Side-chain replacements in a minibinder against YhbS

The site on YhbS, a predicted N-acetyltransferase from Paenibacillaceae, posed a mixed chemical problem. Aromatic and aliphatic side chains lay beside a glycine-containing loop and several arginines, so a binder had to cover nonpolar surface while compensating the nearby polar groups for the water they lost.

Target sequence: MSTIQIGRITQEDLIHLKQIYEELIEEPTDLASLEKQFKELDRDPHYYLLGAKDGDELAGTVMGVICRDLIADGRPFMVIENVIVSQHHHRKGVGQLLMNELERIAVEHHCGYMILVSSGHRTAAHRFYENLGYTEDVRGFRKPLL

Starting binder, 70 residues: GRRNFESFEEFRDAFLAFLFDAYASNRVKDEDVSALFDALDRAGSDDEAEALILDFLERQGLLEEFYESQ

Predicted starting complex, target first:
């Protein structure tokens, strides 16, 4: 029985991470740029870039960022971005395993909540996150700068 | 049916995890998944909800893949 391993993305994973990003995003991802940006991200203790590994395959990835706060007893919170599951993966529950590990990390760091932003037109995504316990309905605003 | 599952809850949880992966990899359309959830909200029994899930999997061509992933 194959076992999915959830852990931090390492330098050796970046070629596979590039491929996963390109599966979802129509733009090519430059490997040298990815490596440069990853080095800075990896040195930041607030970033948790996770991967789901099935043997030599990278089945999915997610990014969590622990944000410090000064209000509410200084309790931190986690922002989640870039939940991606590979189209070539047939394993049960990769996305949920990734989200569960981010939750474990958030609890370990005493986060008061976890937050993500999903476009209003992605109504199915809202239902998935509600089923995972993201039930506090707040209004978000994004300002494009490009 | 639920085939290899001991309860509807076990079946539903396995399906939701499978569906999340299919959605997060762009293998199913948002409107199709949203419509399924709307129908599940209106389901009056576990048997009705199970039937909706199985029909969805068949229409999406994912029924065999779902059972094989279990």
């Amino acid at each position: 029985m194959s076992t999915i391993q959830i852990g931090r993305i390492t330098q050796e994973d970046l070629i596979h991470l590039k491929q996963i990003y390109e599966e979802l995003i129509e733009e090519p991802t430059d490997l040298a740029s990815l490596e440069k940006q990853f080095k800075e991200l990896d040195r930041d203790p607030h970033y948790y870039l996770l991967g789901a590994k099935d043997g030599d395959e990278l089945a999915g990835t997610v990014m969590g960022v622990i944000c410090r706060d000064l209000i509410a007893d200084g309790r931190p919170f986690m922002v989640i971005e870039n939940v991606i599951v590979s189209q070539h993966h047939h394993r049960k529950g990769v996305g949920q395993l990734l989200m569960n590990e981010l939750e474990r990390i958030a609890v370990e760091h005493h986060c008061g909540y976890m937050i993500l932003v999903s476009s209003g037109h992605r109504t199915a995504a809202h239902r998935f996150y509600e089923n995972l316990g993201y039930t506090e309905d707040v209004r978000g605003f994004r300002k494009p700068l490009l | 049916g639920r085939r290899n599952f001991e309860s509807f809850e076990e079946f539903r949880d396995a399906f939701l995890a499978f569906l999340f992966d299919a959605y997060a990899s762009n293998r199913v359309k948002d409107e199709d998944v949203s419509a399924l959830f709307d129908a599940l909200d209106r389901a009056g029994s576990d048997d009705e909800a199970e039937a909706l899930i199985l029909d969805f999997l068949e229409r999406q061509g994912l029924l065999e893949e779902f059972y094989e992933s279990q």

All structures and changes in binding were computed, and none was measured. Each trial made several replacements in the baseline, the best design up to that point. Replacements always refer to the binder.

Trial 1. The replacements Arg27→Asn/Asp30→Leu/Ser34→Met/Ser69→Tyr were examined first, and predicted binding worsened greatly. In the binder's second helix, Asp30 had hydrogen-bonded to the backbone of target Thr123 and Ala124, and Ser34 had also bonded to Thr123. The variant could not be placed reliably on the target. Leucine and methionine cannot reproduce those bonds, a plausible cause, although the other replacements may have contributed.

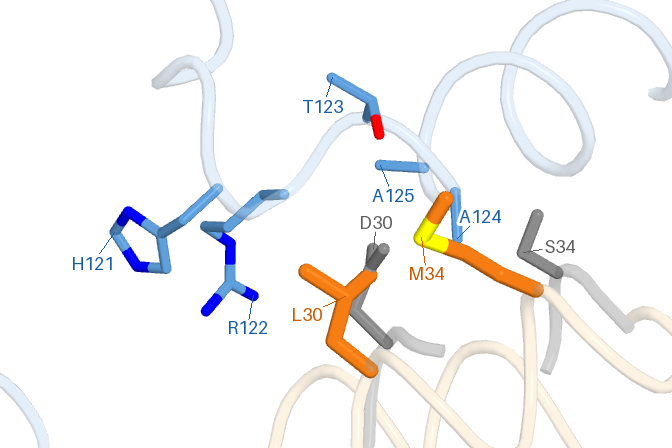
Asp30→Leu/Ser34→Met near target Arg122, Thr123 and Ala124, with old side chains gray, new ones orange and target residues blue. Dashes in these pictures mark polar contacts in a single prediction; the discussion ignores those that don't recur across predictions.

Trial 2. In the Ser25→Lys/Asn26→Ser/Asp41→Leu/Glu65→Asp variant, the modelled interaction was severely weakened. Binder Ser25 had rested against target Val85 and Gln87, while binder Asp41 and Glu65 had formed a salt bridge to target Arg127 and a hydrogen bond to target His90, respectively. No dependable complex emerged. Removing an acid and adding a lysine may both have suited this basic site poorly.

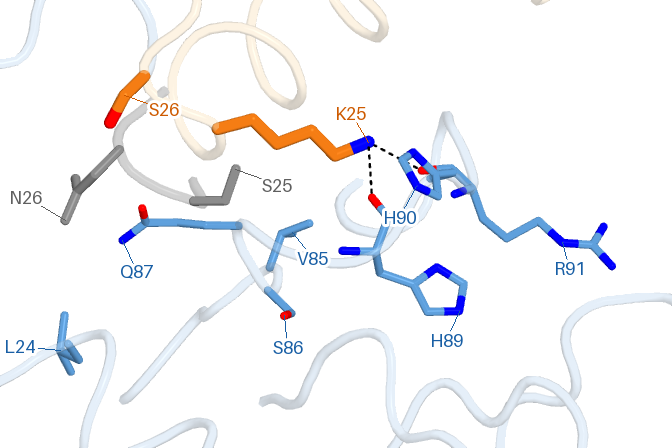
Ser25→Lys/Asn26→Ser near target Leu24, Val85 and Gln87.

Trial 3. The Asp21→Leu/Phe37→Met/Glu65→Asp variant lost much of its predicted affinity. Binder Asp21, in the first helix, had hydrogen-bonded to the backbone of target Gly93, Val94 and Gly95, where a loop enters a helix. Such junctions expose amide groups that suit a carboxylate and that leucine cannot satisfy. Binder Phe37 had also lain against target Arg127 and Phe128, and with the variant's position uncertain, the cause remained open.

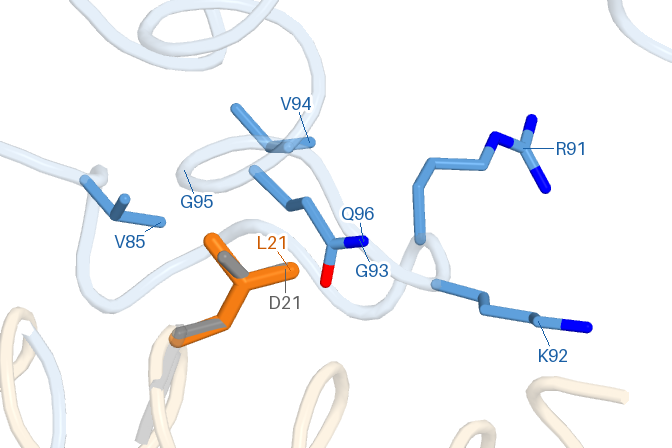
Asp21→Leu, with the variant laid onto the earlier design's pose, near target Gly93, Val94 and Gly95.

Trial 4. With Ala22→Val/Ala24→Asn/Val33→Ala in place, the target was expected to be held more tightly. Binder Asn24 kept alanine's contact with target Val85 and added a backbone-to-backbone hydrogen bond to it. Binder Ala33 gave up target Phe128 and only grazed Ala124, against which binder Ser34 now settled. Position 22 had no stable partner before or after. A small shift in seating may explain the gain, and the variant became the baseline.

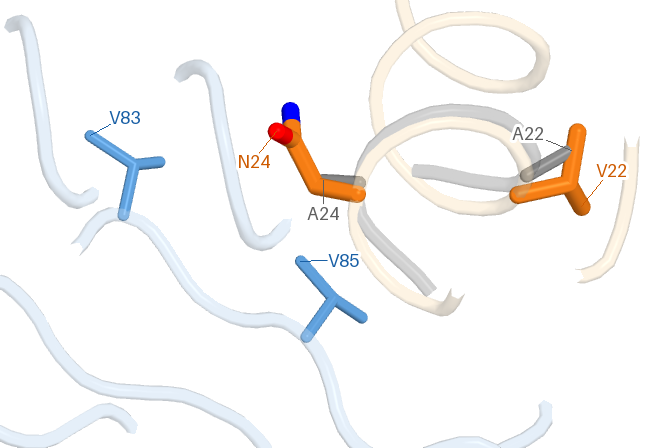
Ala24→Asn/Ala22→Val near target Val83 and Val85.

Trial 5. Bearing Asp21→Ile/Asn24→Phe, the binder was predicted to bind far less strongly. Both original residues had touched target Val85, and the variant found no well-defined position. As in trial 3, a hydrocarbon had replaced the carboxylate facing the backbone of target Gly93 to Gly95. This cast suspicion on the loss of Asp21, while the effect of the phenylalanine could not be read separately.

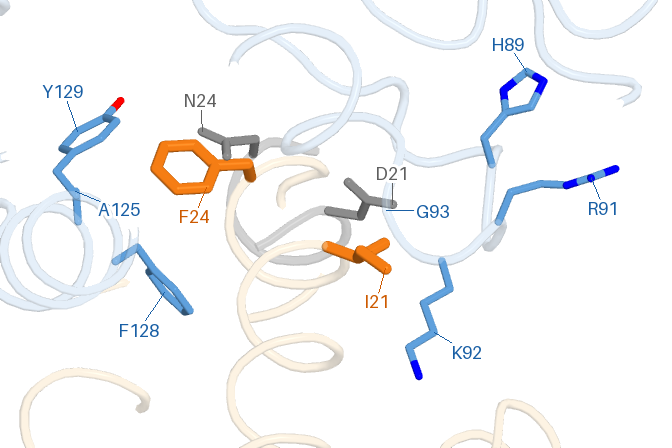
Asp21→Ile/Asn24→Phe with target Lys92, Gly93, Phe128 and Tyr129.

Trial 6. In terms of computed binding, Phe20→Tyr/Arg27→His/Asp30→Leu/Phe37→Gln made the binder far inferior to the baseline. Binder Phe20 had occupied a largely nonpolar patch that included target Met99, Phe128, Tyr129 and Leu132, where a hydroxyl could be costly to bury. The variant also lacked the Phe37 ring and, as in trial 1, the Asp30 carboxylate. No trustworthy structure was available to distinguish these explanations.

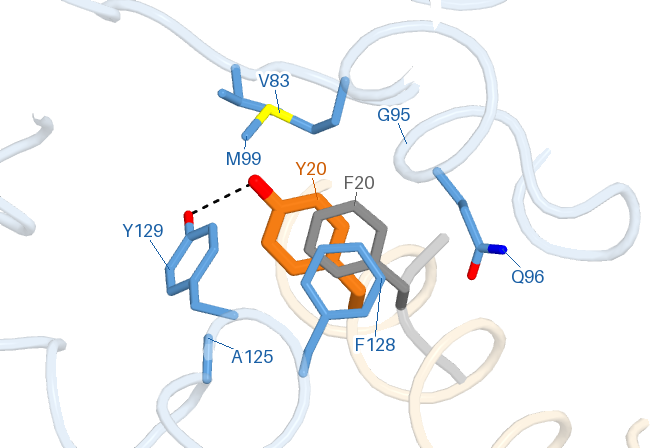
Phe20→Tyr among target Val83, Met99, Phe128 and Tyr129.

Trial 7. When Tyr23→Phe/Arg27→Ala/Glu31→Asp/Ala33→Val was examined, predicted binding held about level. Binder Phe23 lost tyrosine's hydrogen bonds to target Arg122 and Ala125 but still lay against both, and against Ala124 and Phe128, suggesting that the ring mattered more than the hydroxyl. Binder Ala27 let go of target Gln87, while binder Val33 regained target Phe128 and binder Asp21 bonded to the backbone of target Lys92. Gains may have offset losses, and the baseline was retained.

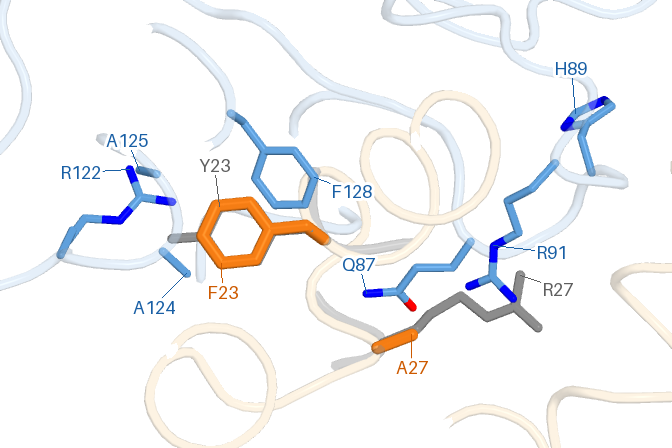
Tyr23→Phe/Arg27→Ala with target Gln87, Arg91, Arg122 and Phe128.

Trial 8. In the Tyr23→Val/Asp41→Tyr variant, the computed interaction was greatly weakened, and no bound arrangement was convincing. Unlike phenylalanine, a short, branched valine probably could not span the target surface from Arg122 to Phe128. The acid that had paired with target Arg127 was removed as well, so the loss could not be assigned to position 23 alone.

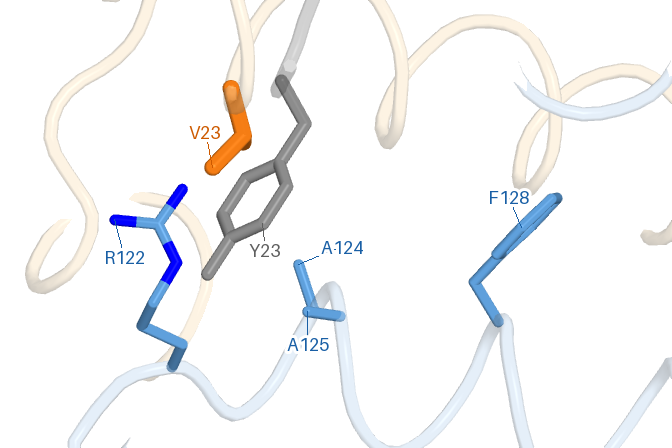
Tyr23→Val near target Arg122, Ala124, Ala125 and Phe128.

Trial 9. The Leu19→Ala/Asn24→Phe variant gained predicted affinity and became the baseline. Binder Phe24 kept the backbone hydrogen bond with target Val85 and reached Val83, Ala125, Phe128 and Tyr129, apparently filling a nonpolar recess beyond the reach of asparagine. The smaller binder Ala19 still met target Phe128, though binder Phe20 left target Gln96 and Met99. The result further implicated Asp21→Ile in trial 5.

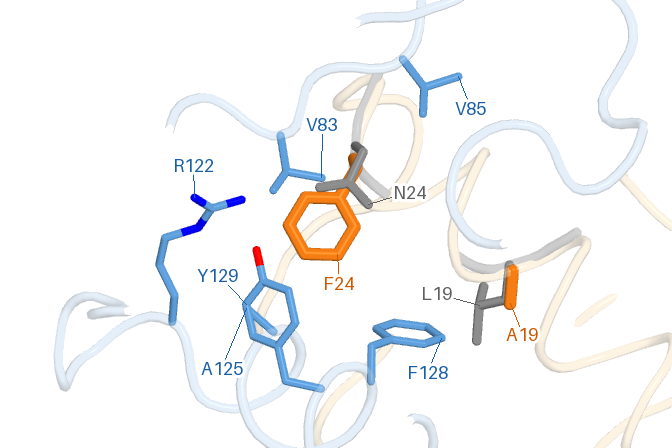
Asn24→Phe/Leu19→Ala with target Val83, Ala125, Phe128 and Tyr129.

Trial 10. With Ala17→Leu/Asp41→Tyr in place, the target was expected to be held more weakly. Binder Leu17 made fuller contact with target Gly93 and Gln96 than alanine had. However, Tyr41 found no lasting partner in place of the salt bridge to target Arg127, and binder Asp30 lost a hydrogen bond to target Thr123. The added contacts apparently did not repay these polar losses.

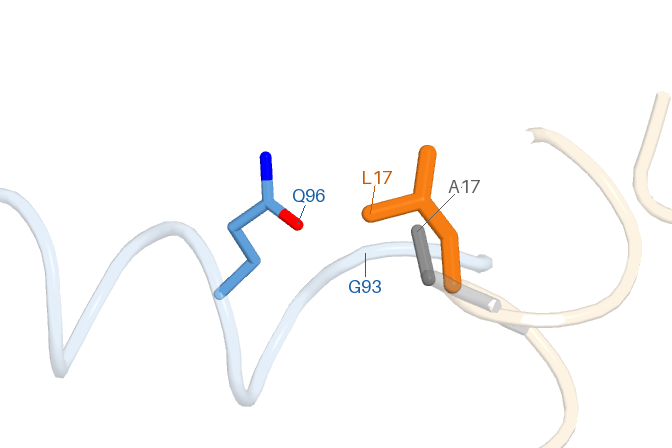
Ala17→Leu beside target Gly93 and Gln96.

Trial 11. Bearing Asn4→Glu/Phe24→Asn/Asp41→Glu, the binder was predicted to bind less strongly. Binder Glu41 preserved the salt bridge to target Arg127, and position 4 stayed out of the interface. Binder Asn24 engaged only target Val85, giving up the ring's contacts with Val83, Ala125, Phe128 and Tyr129. Emptying that recess was the likeliest cause.

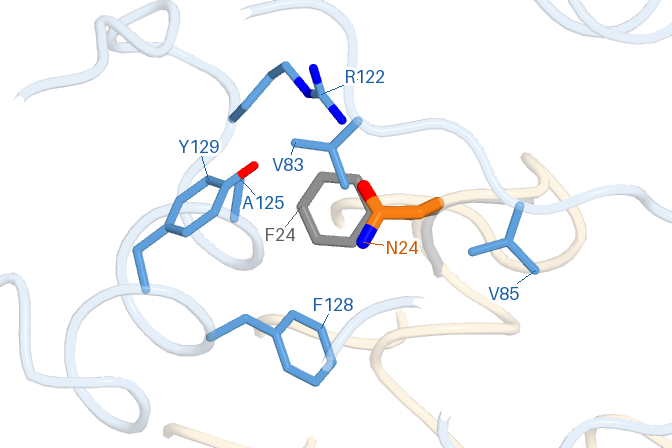
Phe24→Asn with target Val83, Val85, Phe128 and Tyr129.

Trial 12. In modelled binding, Asp21→Ala/Phe24→Tyr/Asp41→Leu left the binder far below the baseline, with no credible placement on the target. The carboxylates that had engaged the target's Gly93 loop and Arg127 were both gone, and a hydroxyl had been added to a ring in largely nonpolar surroundings. The missing acids could have sufficed, so tolerance for tyrosine at position 24 remained unknown.

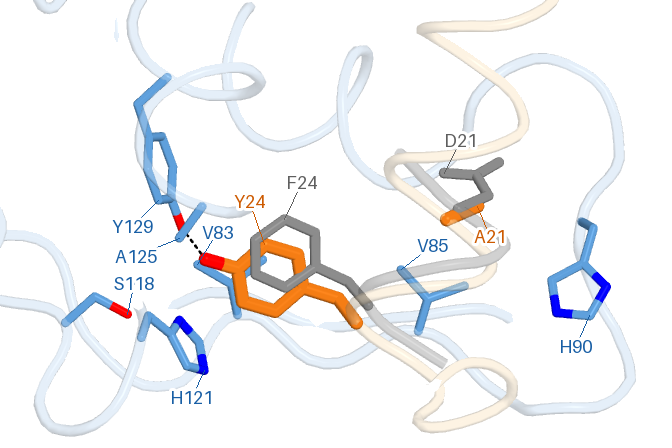
Phe24→Tyr/Asp21→Ala with target Val83, Val85, His90 and Tyr129.

Trial 13. When Asn4→Thr/Val22→Ala/Asn26→Gly/Asp55→Ala was examined, predicted binding improved, and all four replacements were carried forward. Their own contacts explained little: positions 4 and 55 had no stable partners, Ala22 only brushed target Arg91, and Gly26 lost asparagine's contact with target Leu24. Elsewhere, binder Asp21 gained a hydrogen bond to the backbone of target Lys92, and binder Arg27 met target Arg91. Glycine may have eased the turn after the first helix.

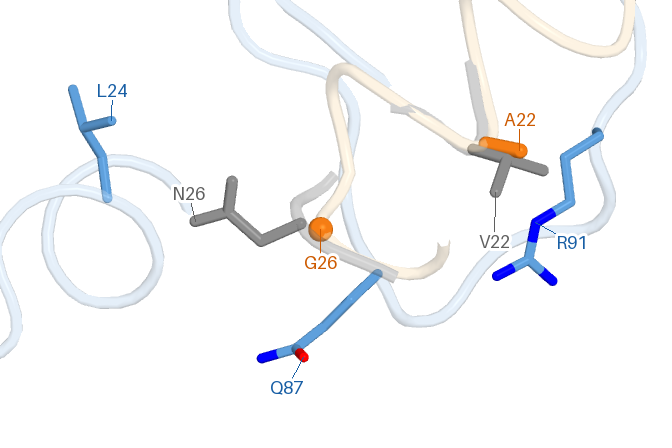
Asn26→Gly/Val22→Ala near target Leu24, Gln87 and Arg91.

Trial 14. In the Tyr23→Trp/Asp30→Arg variant, the predicted interaction was sharply weakened. Both original residues had engaged target Arg122, and Asp30 had bonded to the backbone just beyond it. Arginine would bring positive charge and hydrogen-bond donors to a segment already supplied with both, and tryptophan may have been too bulky. Neither inference could be checked, because the complex was poorly defined.

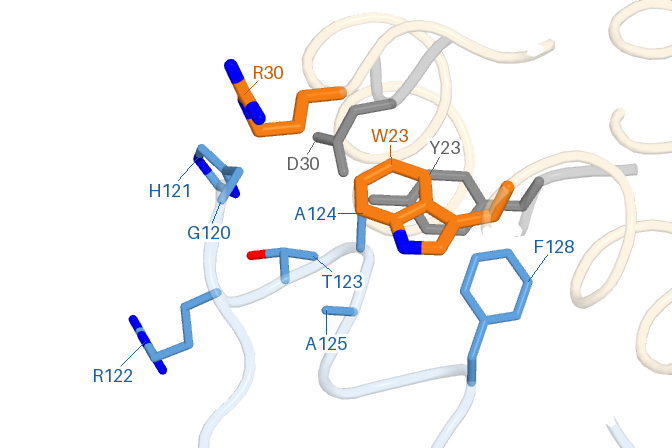
Tyr23→Trp/Asp30→Arg near target Arg122, Thr123, Ala124 and Phe128.

Trial 15. The Ala22→Leu/Glu68→Asn variant lost a great deal of computed affinity. Binder Leu22 reached target His90, whereas binder Asp21 and Arg27 both lost contact with target Arg91. Position 68 remained outside the interface. Leucine, longer than the alanine and valine tolerated here, may have disturbed the fit against this loop, although the contacts did not fully explain so large a loss.

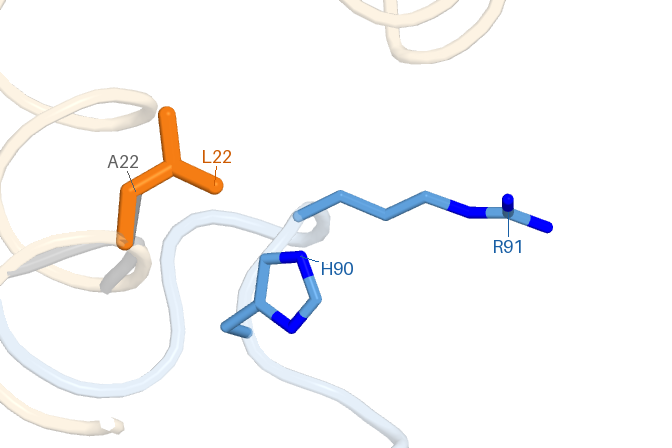
Ala22→Leu beside target His90 and Arg91.

Trial 16. With Phe20→Ile/Ala33→Leu/Asp38→Gly in place, the target was expected to be held far more weakly, and the binding geometry was unresolved. Isoleucine probably could not match the ring's reach across target Val83, Gly95, Phe128, Tyr129 and Leu132. Glycine removed a salt bridge to target Arg127 and may have loosened the binder's second helix, while leucine may have crowded target Ala124.

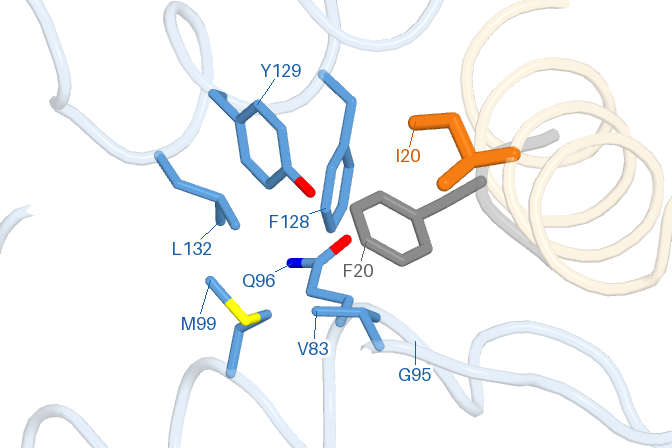
Phe20→Ile among target Val83, Gly95, Phe128, Tyr129 and Leu132.

Trial 17. Bearing Leu16→Lys/Ala19→Met/Tyr23→Gln, the binder was predicted to bind much less strongly and could not be positioned with any certainty. Binder Leu16 had touched target Asn131, and the other two residues had met target Phe128. Because position 19 had earlier accommodated leucine, methionine seemed a less likely cause than the new charge at 16 or, as in trial 8, the missing ring at 23.

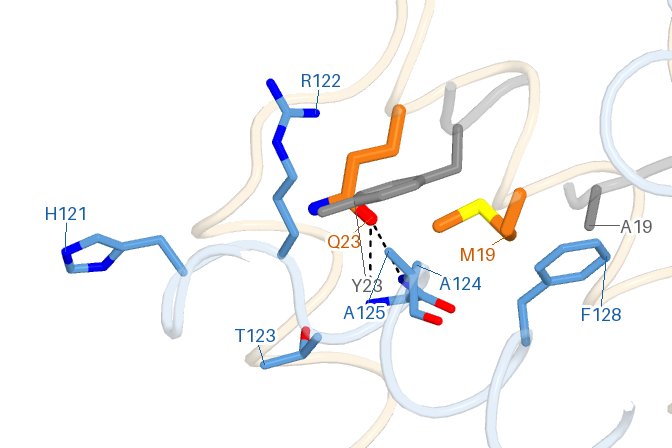
Tyr23→Gln/Ala19→Met near target Arg122, Ala125 and Phe128.

Trial 18. In terms of predicted binding, Phe24→Asn/Ala33→Val made the binder far inferior to the baseline. Binder Asn24 made a backbone hydrogen bond with target Val85 but gave up Ala125, Phe128 and Tyr129, and the contacts of binder Val33 with target Ala124 and Phe128 did not compensate. Since Val33 had been part of a neutral variant in trial 7, the missing ring was the probable cause, in agreement with trial 11.

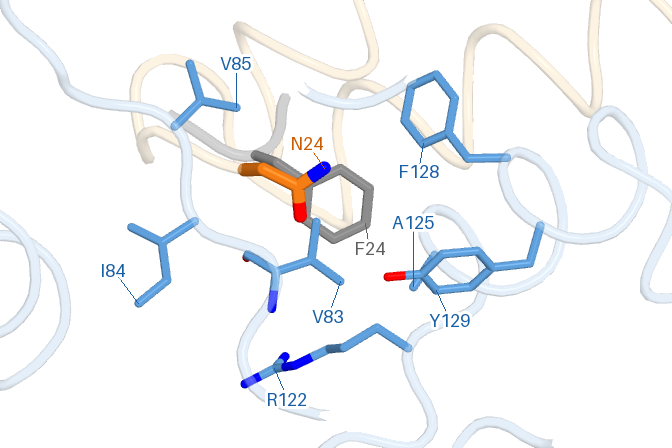
Phe24→Asn with target Val85, Ala125, Phe128 and Tyr129.

The best design overall came from trial 13 and was predicted to bind far better than the starting binder. It carried Asn4→Thr/Leu19→Ala/Ala24→Phe/Asn26→Gly/Val33→Ala/Asp55→Ala, position 22 having returned to alanine.

Final binder sequence: GRRTFESFEEFRDAFLAFAFDAYFSGRVKDEDASALFDALDRAGSDDEAEALILAFLERQGLLEEFYESQ

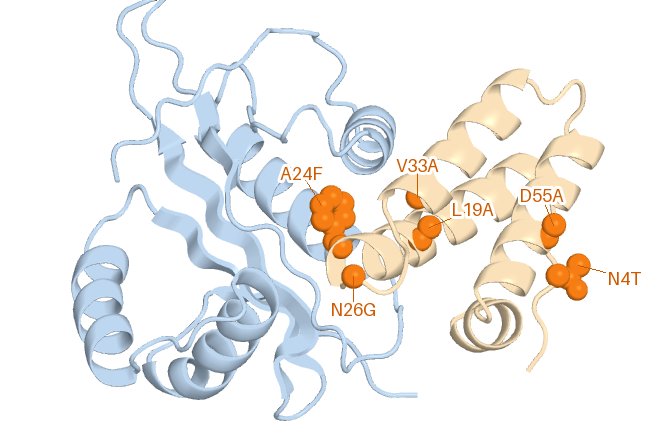
The final complex, with the target pale blue, the binder pale orange and side chains that differ from the start as orange spheres.

The final interface was modelled with confidence, although the grouping of replacements left each residue's contribution a matter of inference. The predictions favored an aromatic cluster on the binder's first helix, with Phe20, Tyr23 and Phe24 gathered around target Phe128 and its neighbors. Phenylalanine at 24 had the most consistent support, and position 23 appeared to accept either tyrosine or phenylalanine.

Around this cluster, the predictions favored acids. Binder Asp21 engaged the target backbone from Lys92 to Gly95, and binder Asp30, assisted by Ser34, engaged target Thr123 and Ala124. Binder Asp38 and Asp41 paired with target Arg127, and binder Glu65 with target Arg91. Small residues at binder positions 19, 22, 26 and 33 accompanied the gains. The predictions disfavored variants that put nonpolar or basic side chains in place of the interface acids, replaced the central rings with nonaromatic groups, or lengthened position 22 to leucine.